Designing a minibinder for a Streptomyces nuclear transport factor 2 family protein

A phenylalanine on one of the target's strands marks this site, with other aromatic side chains around it and glutamates nearby. The target is a nuclear transport factor 2 family protein from an unclassified Streptomyces, and an 83-residue minibinder lays two helices against it. All structures and binding effects here are a prediction model's estimates, and none has been measured.

Target: MKQSASSESARIVFASPARSGRIGTAIQREVRAPTACSEVAMSQHTHIPTRNQDVLNPTSLVQRYYRLVDERDISGLVSLFEPTAEYYRPGYEKLSGHADLENFYRAERVIESGRHTLSKIISEGREVAVHGTFDGVLRNGDKVAIRFADFFTTTSSGTFSLRETFFYTPLV

Starting binder: SPLARFEEFLVRFSDRAQALERRLSARASTPSGRARRREARRLFRATGRYFARELRKYGLRALSPEAQRAFRRLQRLLSERSS

Folding the sequences together gives this model.
């Protein structure tokens, strides 16, 4: 099942602040993320106490998703979704569950690399609405700059049950 | 088809925006709740302007009745929610 692949090559250009734009490739070695616990700091033998606190904060969960997708950590980002989660994205049939998500992100997604910049994140209860821009390169080499909105629904376990993407341009 | 895809996403966005607006409106008795509601409405307007602009390519009458209703609800949310 193939999406309309060749679509939307060179498209809308938007003005986005390119910050330290380089690769958020691997982080240093710090393994952490930023909950309130400012880094207990890697003391030598005691590694971090791993509490899944970030998974309960919807805003942080969404931010982690975008970091992981920009880092191309597919297993990591898929693990943020419930086994029964759904994703609606223009140009694709509904994706359901980890197998569909893995296949989409590894094989069907036409984006080779890029960076999401979130301009608004509004969280209420278990819903999070996002507005942002994406600057990237497609697998065919074309550059894209896209404005988008996303809606996420989270669970009490700190995972996603639903993602819905809306593009502001006639792409995809 | 492009029109069918447009309609599907218009309906879905309208439904999601309405649902989030209702939840935020229920919490608007505090300053932080009102601020969050204002930010959400700005997001809805940004996306809604896109839908309105794209709709000019088809014309409202070309949409299914469901999509027409979704667009009118979205417009109401965006321009005069002063209900």
């Amino acid at each position: 099942m193939k999406q309309s692949a060749s679509s939307e090559s060179a498209r809308i250009v938007f003005a986005s602040p390119a910050r330290s734009g380089r690769i958020g490739t691997a982080i240093q070695r710090e393994v952490r993320a930023p909950t309130a616990c400012s880094e207990v700091a890697m003391s030598q033998h005691t590694h971090i106490p791993t509490r899944n606190q970030d998974v309960l904060n919807p805003t942080s969960l969404v931010q982690r998703y975008y970091r992981l997708v920009d880092e191309r950590d597919i297993s990591g980002l898929v693990s943020l979704f419930e086994p029964t989660a759904e994703y609606y994205r223009p140009g694709y049939e509904k994706l359901s569950g980890h197998a569909d998500l893995e296949n989409f992100y590894r094989a069907e997604r036409v984006i080779e690399s890029g960076r999401h910049t979130l301009s608004k994140i509004i969280s209420e209860g278990r819903e999070v609405a996002v507005h942002g821009t994406f600057d990237g390169v497609l697998r065919n080499g074309d550059k894209v700059a896209i404005r988008f909105a996303d809606f996420f629904t989270t669970t009490s376990s700190g995972t996603f049950s639903l993602r819905e993407t809306f593009f502001y341009t006639p792409l995809v | 088809s492009p029109l069918a895809r447009f309609e599907e996403f218009l309906v879905r966005f309208s439904d999601r925006a309405q649902a989030l607006e209702r939840r935020l409106s229920a919490r608007a008795s505090t300053p932080s709740g009102r601020a969050r509601r204002r930010e959400a409405r700005r997001l809805f307007r940004a996306t809604g302007r896109y839908f309105a602009r794209e709709l000019r390519k088809y014309g409202l009458r070309a949409l299914s009745p469901e999509a027409q209703r979704a667009f009118r609800r979205l417009q109401r949310l965006l321009s005069e929610r002063s209900s």

Every substitution is made in the binder, and each design is built from and compared with the incumbent, the best design so far.

1. Q: Binder Pro2, at the start of helix 1, has no steady contact with the target. What does P2E do? A: It is favored by the calculation and is carried forward. Glu2 makes no steady contact either, but binder Arg5 gains a salt bridge to target Glu93, and binder Arg23 settles against target Glu124 and Glu127. The effect is presumably indirect.

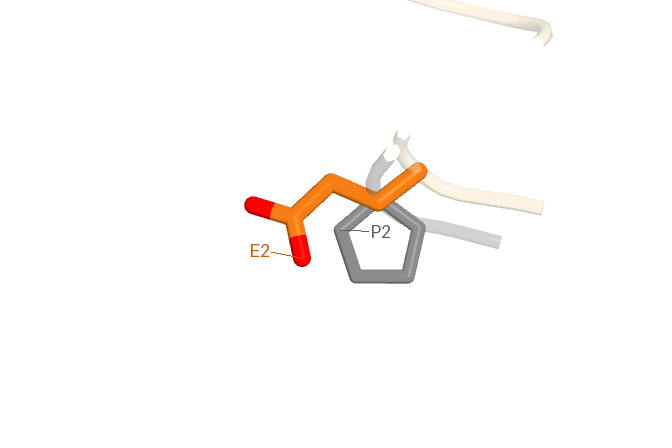
P2E has no target residue close enough to draw; close-ups show old side chains in gray, new ones in orange and target residues in blue. Each close-up shows one of several predicted models, with close polar atoms joined by dashes; the description keeps to bonds found in a majority of the models.

2. Q: Binder Arg16, in helix 1, lies against target Phe151 and forms a salt bridge with Glu164. How does R16A fare? A: It is predicted to bind much more weakly. Alanine keeps only Phe151, and probably offers too little surface to make up for losing Glu164.

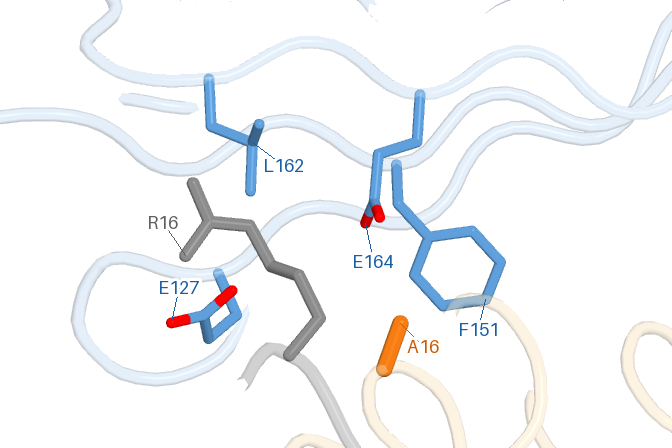
R16A with target Glu127, Phe151, Leu162 and Glu164.

3. Q: In helix 1, binder Arg12 rests on target Tyr88 and Phe166 and pairs with Glu164, while binder Arg27 pairs with target Glu124. What follows from R12L and R27I? A: The calculation strongly disfavors them and finds no reliable pose. Removing charged partners from both glutamates may be responsible, though the substitutions cannot be judged separately.

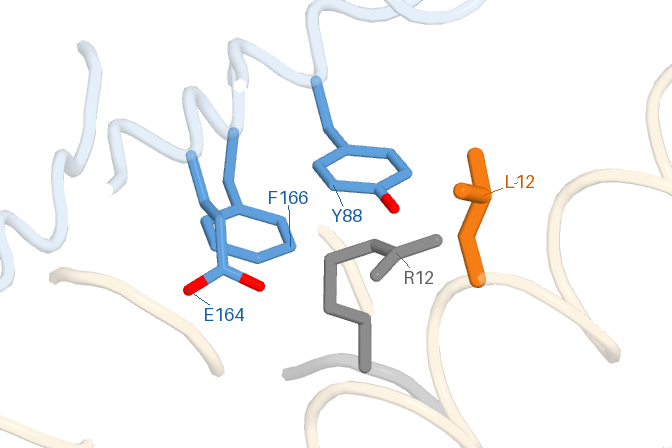
R12L, overlaid on the earlier pose, with target Tyr88, Glu164 and Phe166.

4. Q: Binder Thr47, in helix 2, touches and hydrogen-bonds to target Tyr168. What about T47F? A: Predicted binding is weaker. The ring reaches target Ala149, Phe166, Phe167 and Tyr168, but the hydrogen bonds go and the pose shifts. Binder Arg5 loses target Glu93, and binder Phe9 leaves target Tyr88 and Arg89, suggesting that in this incumbent the ring fits at helix 1's expense.

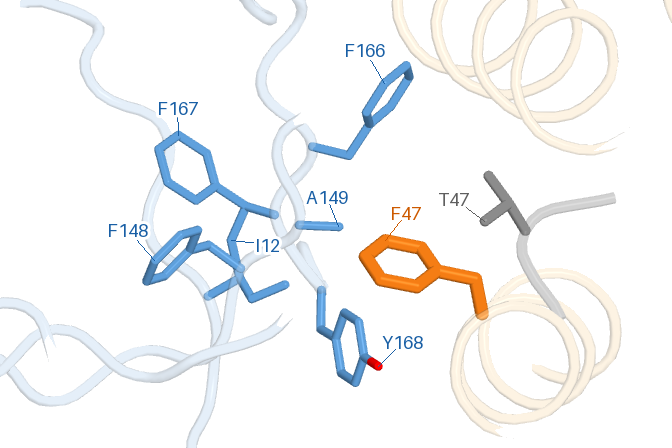
T47F with target Ala149, Phe166, Phe167 and Tyr168.

5. Q: Binder Arg12 pairs with target Glu164, and binder Leu20, further along helix 1, touches target Glu124. How do R12H and L20W compare? A: They are heavily disfavored by the calculation. His12 hydrogen-bonds to Glu164 but gives up Phe166, while Trp20 spreads over target Glu124, Glu127, Val128 and Ala129. The binder moves, and its Arg23 loses a salt bridge to Glu127. Either the lost charge or the added bulk could be the cause.

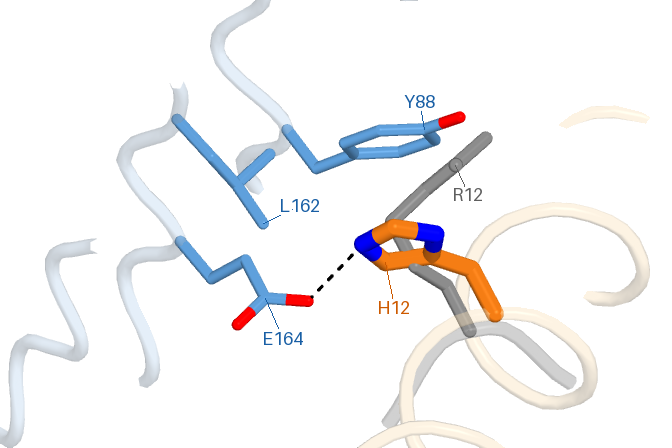
R12H with target Tyr88, Leu162 and Glu164, the old binder overlaid on the new pose.

6. Q: Binder Ala40, in helix 2, sits against target Ile122. What happens with A40S? A: Predicted binding falls sharply. Serine only grazes Ile122, and binder Thr47 loses its hydrogen bonds to target Tyr168. A hydroxyl probably suits this close, nonpolar contact poorly.

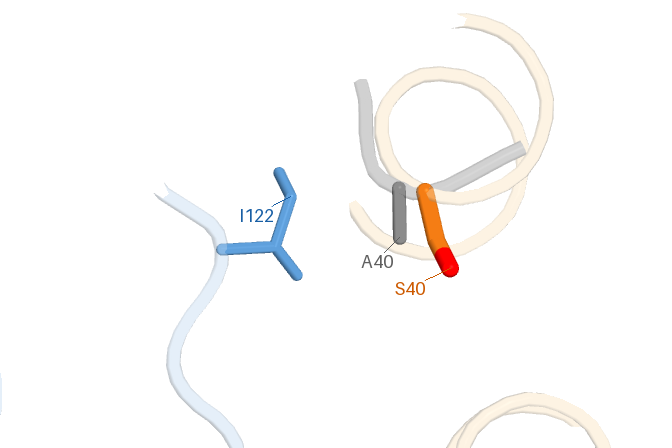
A40S with target Ile122.

7. Q: Binder Phe13 touches target Phe151 and Phe166, and binder Arg23 pairs with target Glu127. In helix 2, Phe44 brushes target Phe151 and Phe51 meets target Phe166. What do F13H, R23K, F44A and F51H do? A: The design is predicted to bind far more weakly. Both histidines keep Phe166, but His13 loses Phe151, Lys23 touches only Glu124, and Ala44 has no steady partner. Thinner hydrophobic cover and the missing salt bridge may both contribute.

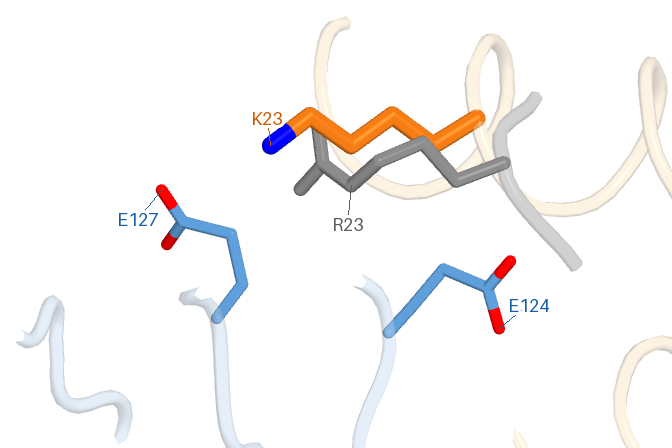
R23K with target Glu124 and Glu127.

8. Q: Back at binder Ala40, against target Ile122, what does A40I bring? A: The calculation strongly disfavors it, and the binder cannot be placed with confidence. A branched side chain is likely too bulky here. Together with serine, this suggests a spot that needs something both small and nonpolar.

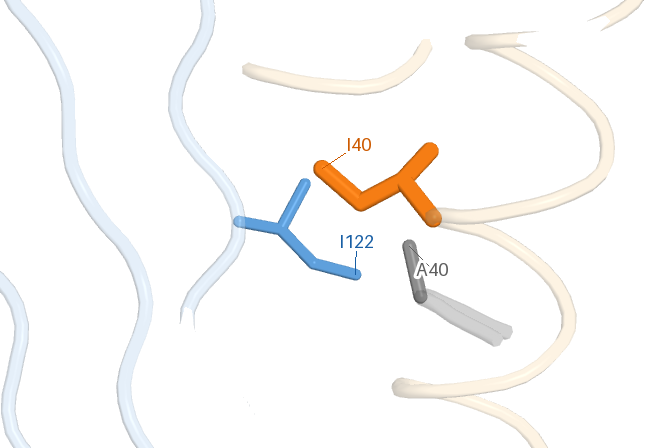
A40I with target Ile122.

9. Q: In helix 2, binder Glu39 touches target Ile122 and binder Arg42 touches target Lys120. How do E39A and R42Y fare? A: The pair is predicted to bind more tightly and joins the incumbent. Ala39 meets Lys120 and Ile122, Tyr42 lies against Lys120 and target His131, and binder Leu43 gains target Ala149. Taking a charge off the isoleucine, or a like charge away from the lysine, could explain the gain.

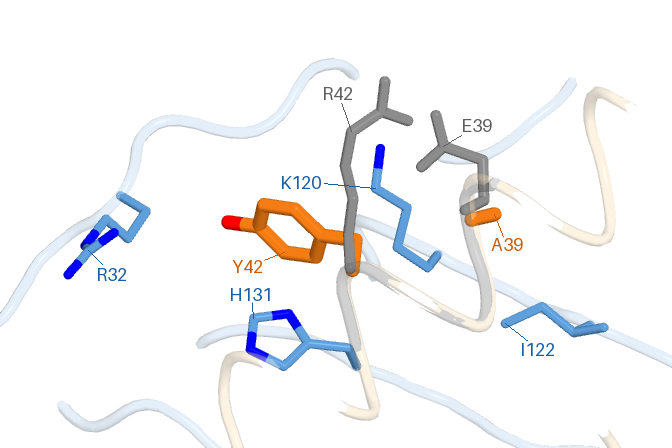
R42Y and E39A with target Lys120, Ile122 and His131, the old binder overlaid on the new pose.

10. Q: Binder Phe13 rests on target Phe151 and Phe166. What is the effect of F13M alone? A: Much weaker binding is predicted, with no dependable pose. Methionine is hydrophobic too, so the flat, rigid shape of phenylalanine probably matters against these rings.

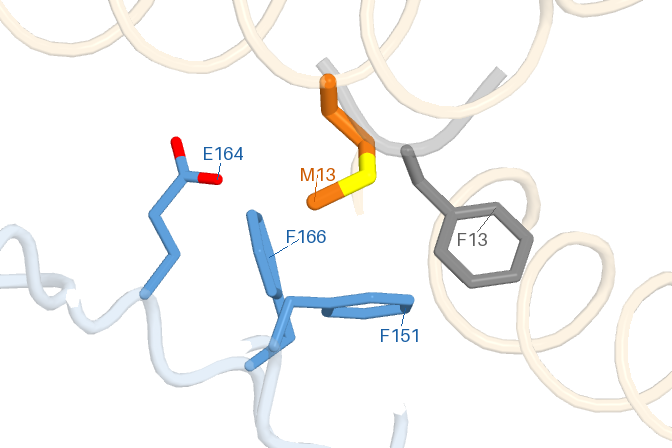
F13M with target Phe151, Glu164 and Phe166.

11. Q: Binder Arg5, in helix 1, bonds to target Glu93 and the backbone of Tyr92. Binder Phe13 and Phe51 touch target Phe166, and binder Ala39 meets target Lys120 and Ile122. What comes of R5F, F13L, A39D and F51M? A: They are strongly disfavored by the calculation. Phe5 merely skims target Arg89 and Tyr92. Leu13 and Met51 keep their partners, and Asp39 adds a salt bridge to Lys120. Losing Arg5's bonds or the aromatic rings may outweigh that bridge.

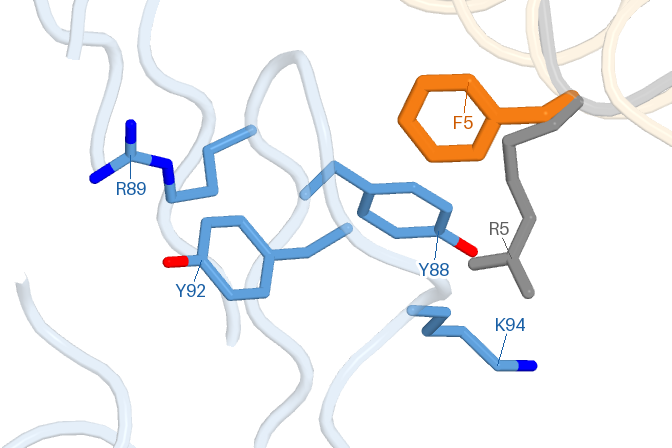
R5F with target Tyr88, Arg89, Tyr92 and Lys94, the old binder overlaid on the new pose.

12. Q: Binder Arg5, Arg16 and helix 2's Arg36 pair with target Glu93, Glu164 and Glu124 respectively, while binder Phe51 touches target Phe166. What about R5L, R16L, R36T and F51D? A: Predicted binding is far weaker, and no convincing pose emerges. Stripping away salt bridges while putting a charge beside Phe166 is plausibly too much, but no single substitution can be blamed.

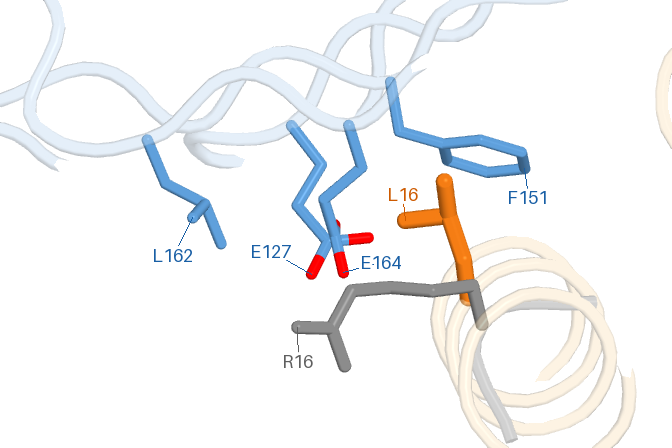
R16L, overlaid on the earlier pose, with target Glu127, Phe151, Leu162 and Glu164.

13. Q: Binder Phe9, in helix 1, covers target Tyr88, Arg89, Pro90 and Phe166. Binder Phe51 also meets Phe166, while binder Glu2 and Glu54 lack steady partners. How do E2G, F9M, F51N and E54K fare? A: The calculation disfavors them by a wide margin. The pose shifts, Met9 keeps only Pro90 and Phe166, and Asn51 leaves Phe166. Gly2 remains unengaged, and Lys54 just grazes target Pro170 and Val172. Reduced packing around Phe166 is one possible cause.

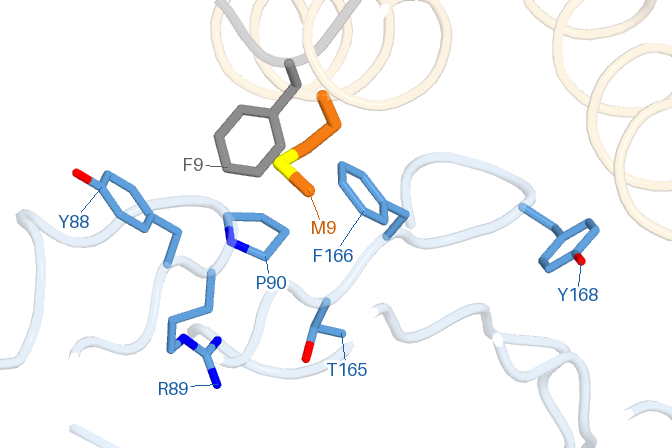
F9M with target Tyr88, Arg89, Pro90 and Phe166.

14. Q: Binder Arg5 bonds to target Tyr92 and Glu93, and binder Phe9 covers target Tyr88 through Pro90 and Phe166. In helix 2, Ala46 brushes target His131 and Arg147, and Thr47 now only brushes target Ala149 and Phe166. What do R5V, F9Q, A46E and T47F do? A: Together they are predicted to bind more tightly and are all carried forward. Val5 nestles against target Pro90, Gly91 and Leu171, and Gln9 hydrogen-bonds to the backbone of target Phe167. Glu46 pairs with Arg147 and makes a backbone hydrogen bond with target Tyr168. Phe47 contacts target His131, Phe148, Ala149 and Phe166 through Tyr168. T47F was disfavored in design 4, so context seems to matter: threonine now has less to lose, and the positions disturbed then, 5 and 9, carry new side chains.

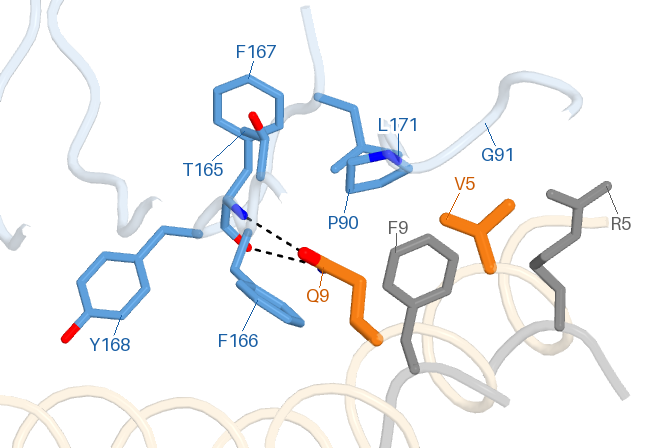
F9Q and R5V with target Pro90, Gly91, Phe166, Phe167 and Leu171.

15. Q: Binder Arg16 still touches target Phe151 and pairs with Glu164. What does R16V do? A: Predicted binding is about the same, and the incumbent keeps its arginine. Valine loses Glu164 but touches both Phe151 and target Phe166. Its extra hydrophobic contact may compensate where alanine could not, although the surrounding binder has also changed since then.

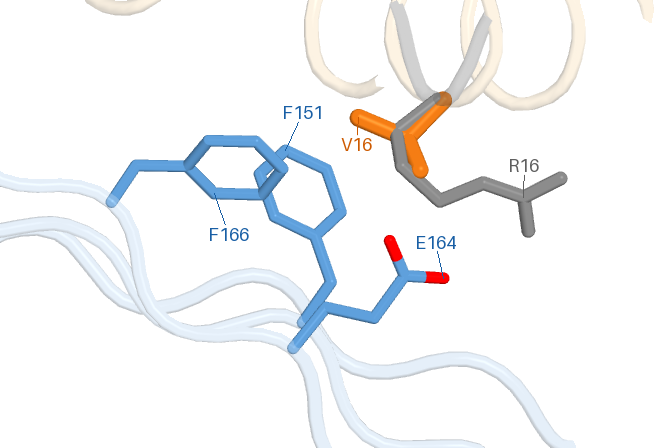
R16V with target Phe151, Glu164 and Phe166, the old binder overlaid on the new pose.

16. Q: Binder Phe13 rests on target Phe151 and Phe166. Binder Leu24, in helix 1, and Ala40 touch target Ile122, and binder Arg27 pairs with target Glu124. How do F13Y, L24M, R27Q and A40G compare? A: The set is strongly disfavored by the calculation. Tyr13 keeps both partners, but Met24 leaves Ile122, Gly40 hardly reaches it, and Gln27 touches Glu124 without a salt bridge. Looser packing around Ile122 may contribute, though no substitution is isolated.

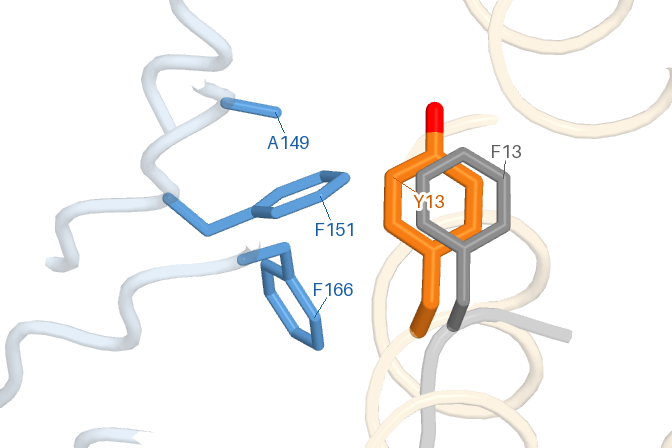
F13Y with target Ala149, Phe151 and Phe166.

The best overall is design 14, carrying P2E, R5V, F9Q, E39A, R42Y, A46E and T47F. It is predicted to bind far more tightly than the starting binder, and its interface is modelled with confidence.

Final binder: SELAVFEEQLVRFSDRAQALERRLSARASTPSGRARRRAARYLFREFGRYFARELRKYGLRALSPEAQRAFRRLQRLLSERSS

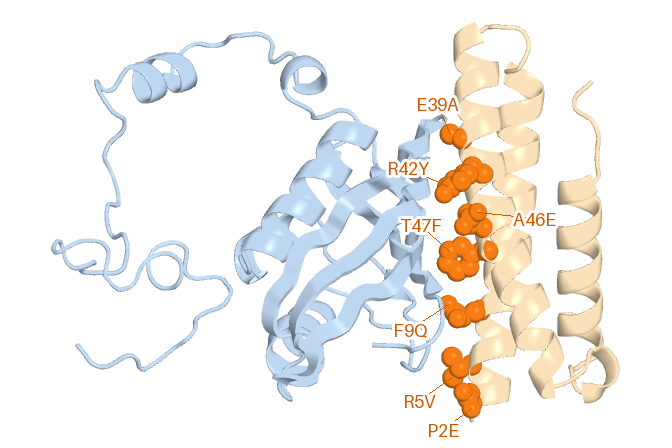
The final complex, with the target in pale blue, the binder in pale orange and side chains that differ from the start as orange spheres.

What does this target want? The predictions favor phenylalanine at binder position 13, against target Phe151 and Phe166, and alanine at 40, against target Ile122. The best design keeps binder arginines 12, 23, 27 and 36 facing target Glu164, Glu127 and Glu124, though none is tested alone. Position 16 takes arginine or, in the final setting, valine.

The calculations also favor several side chains as groups: Ala39 with Tyr42 near target Ile122 and Lys120, and a set comprising small hydrophobic Val5, hydrogen-bonding Gln9, acidic Glu46 opposite target Arg147, and aromatic Phe47 over the strands. Glu2 appears to help indirectly. The predictions argue against methionine at 13, alanine at 16, polarity or bulk at 40, removing several salt bridges at once, and adding a ring at 47 without regard to the rest of the interface.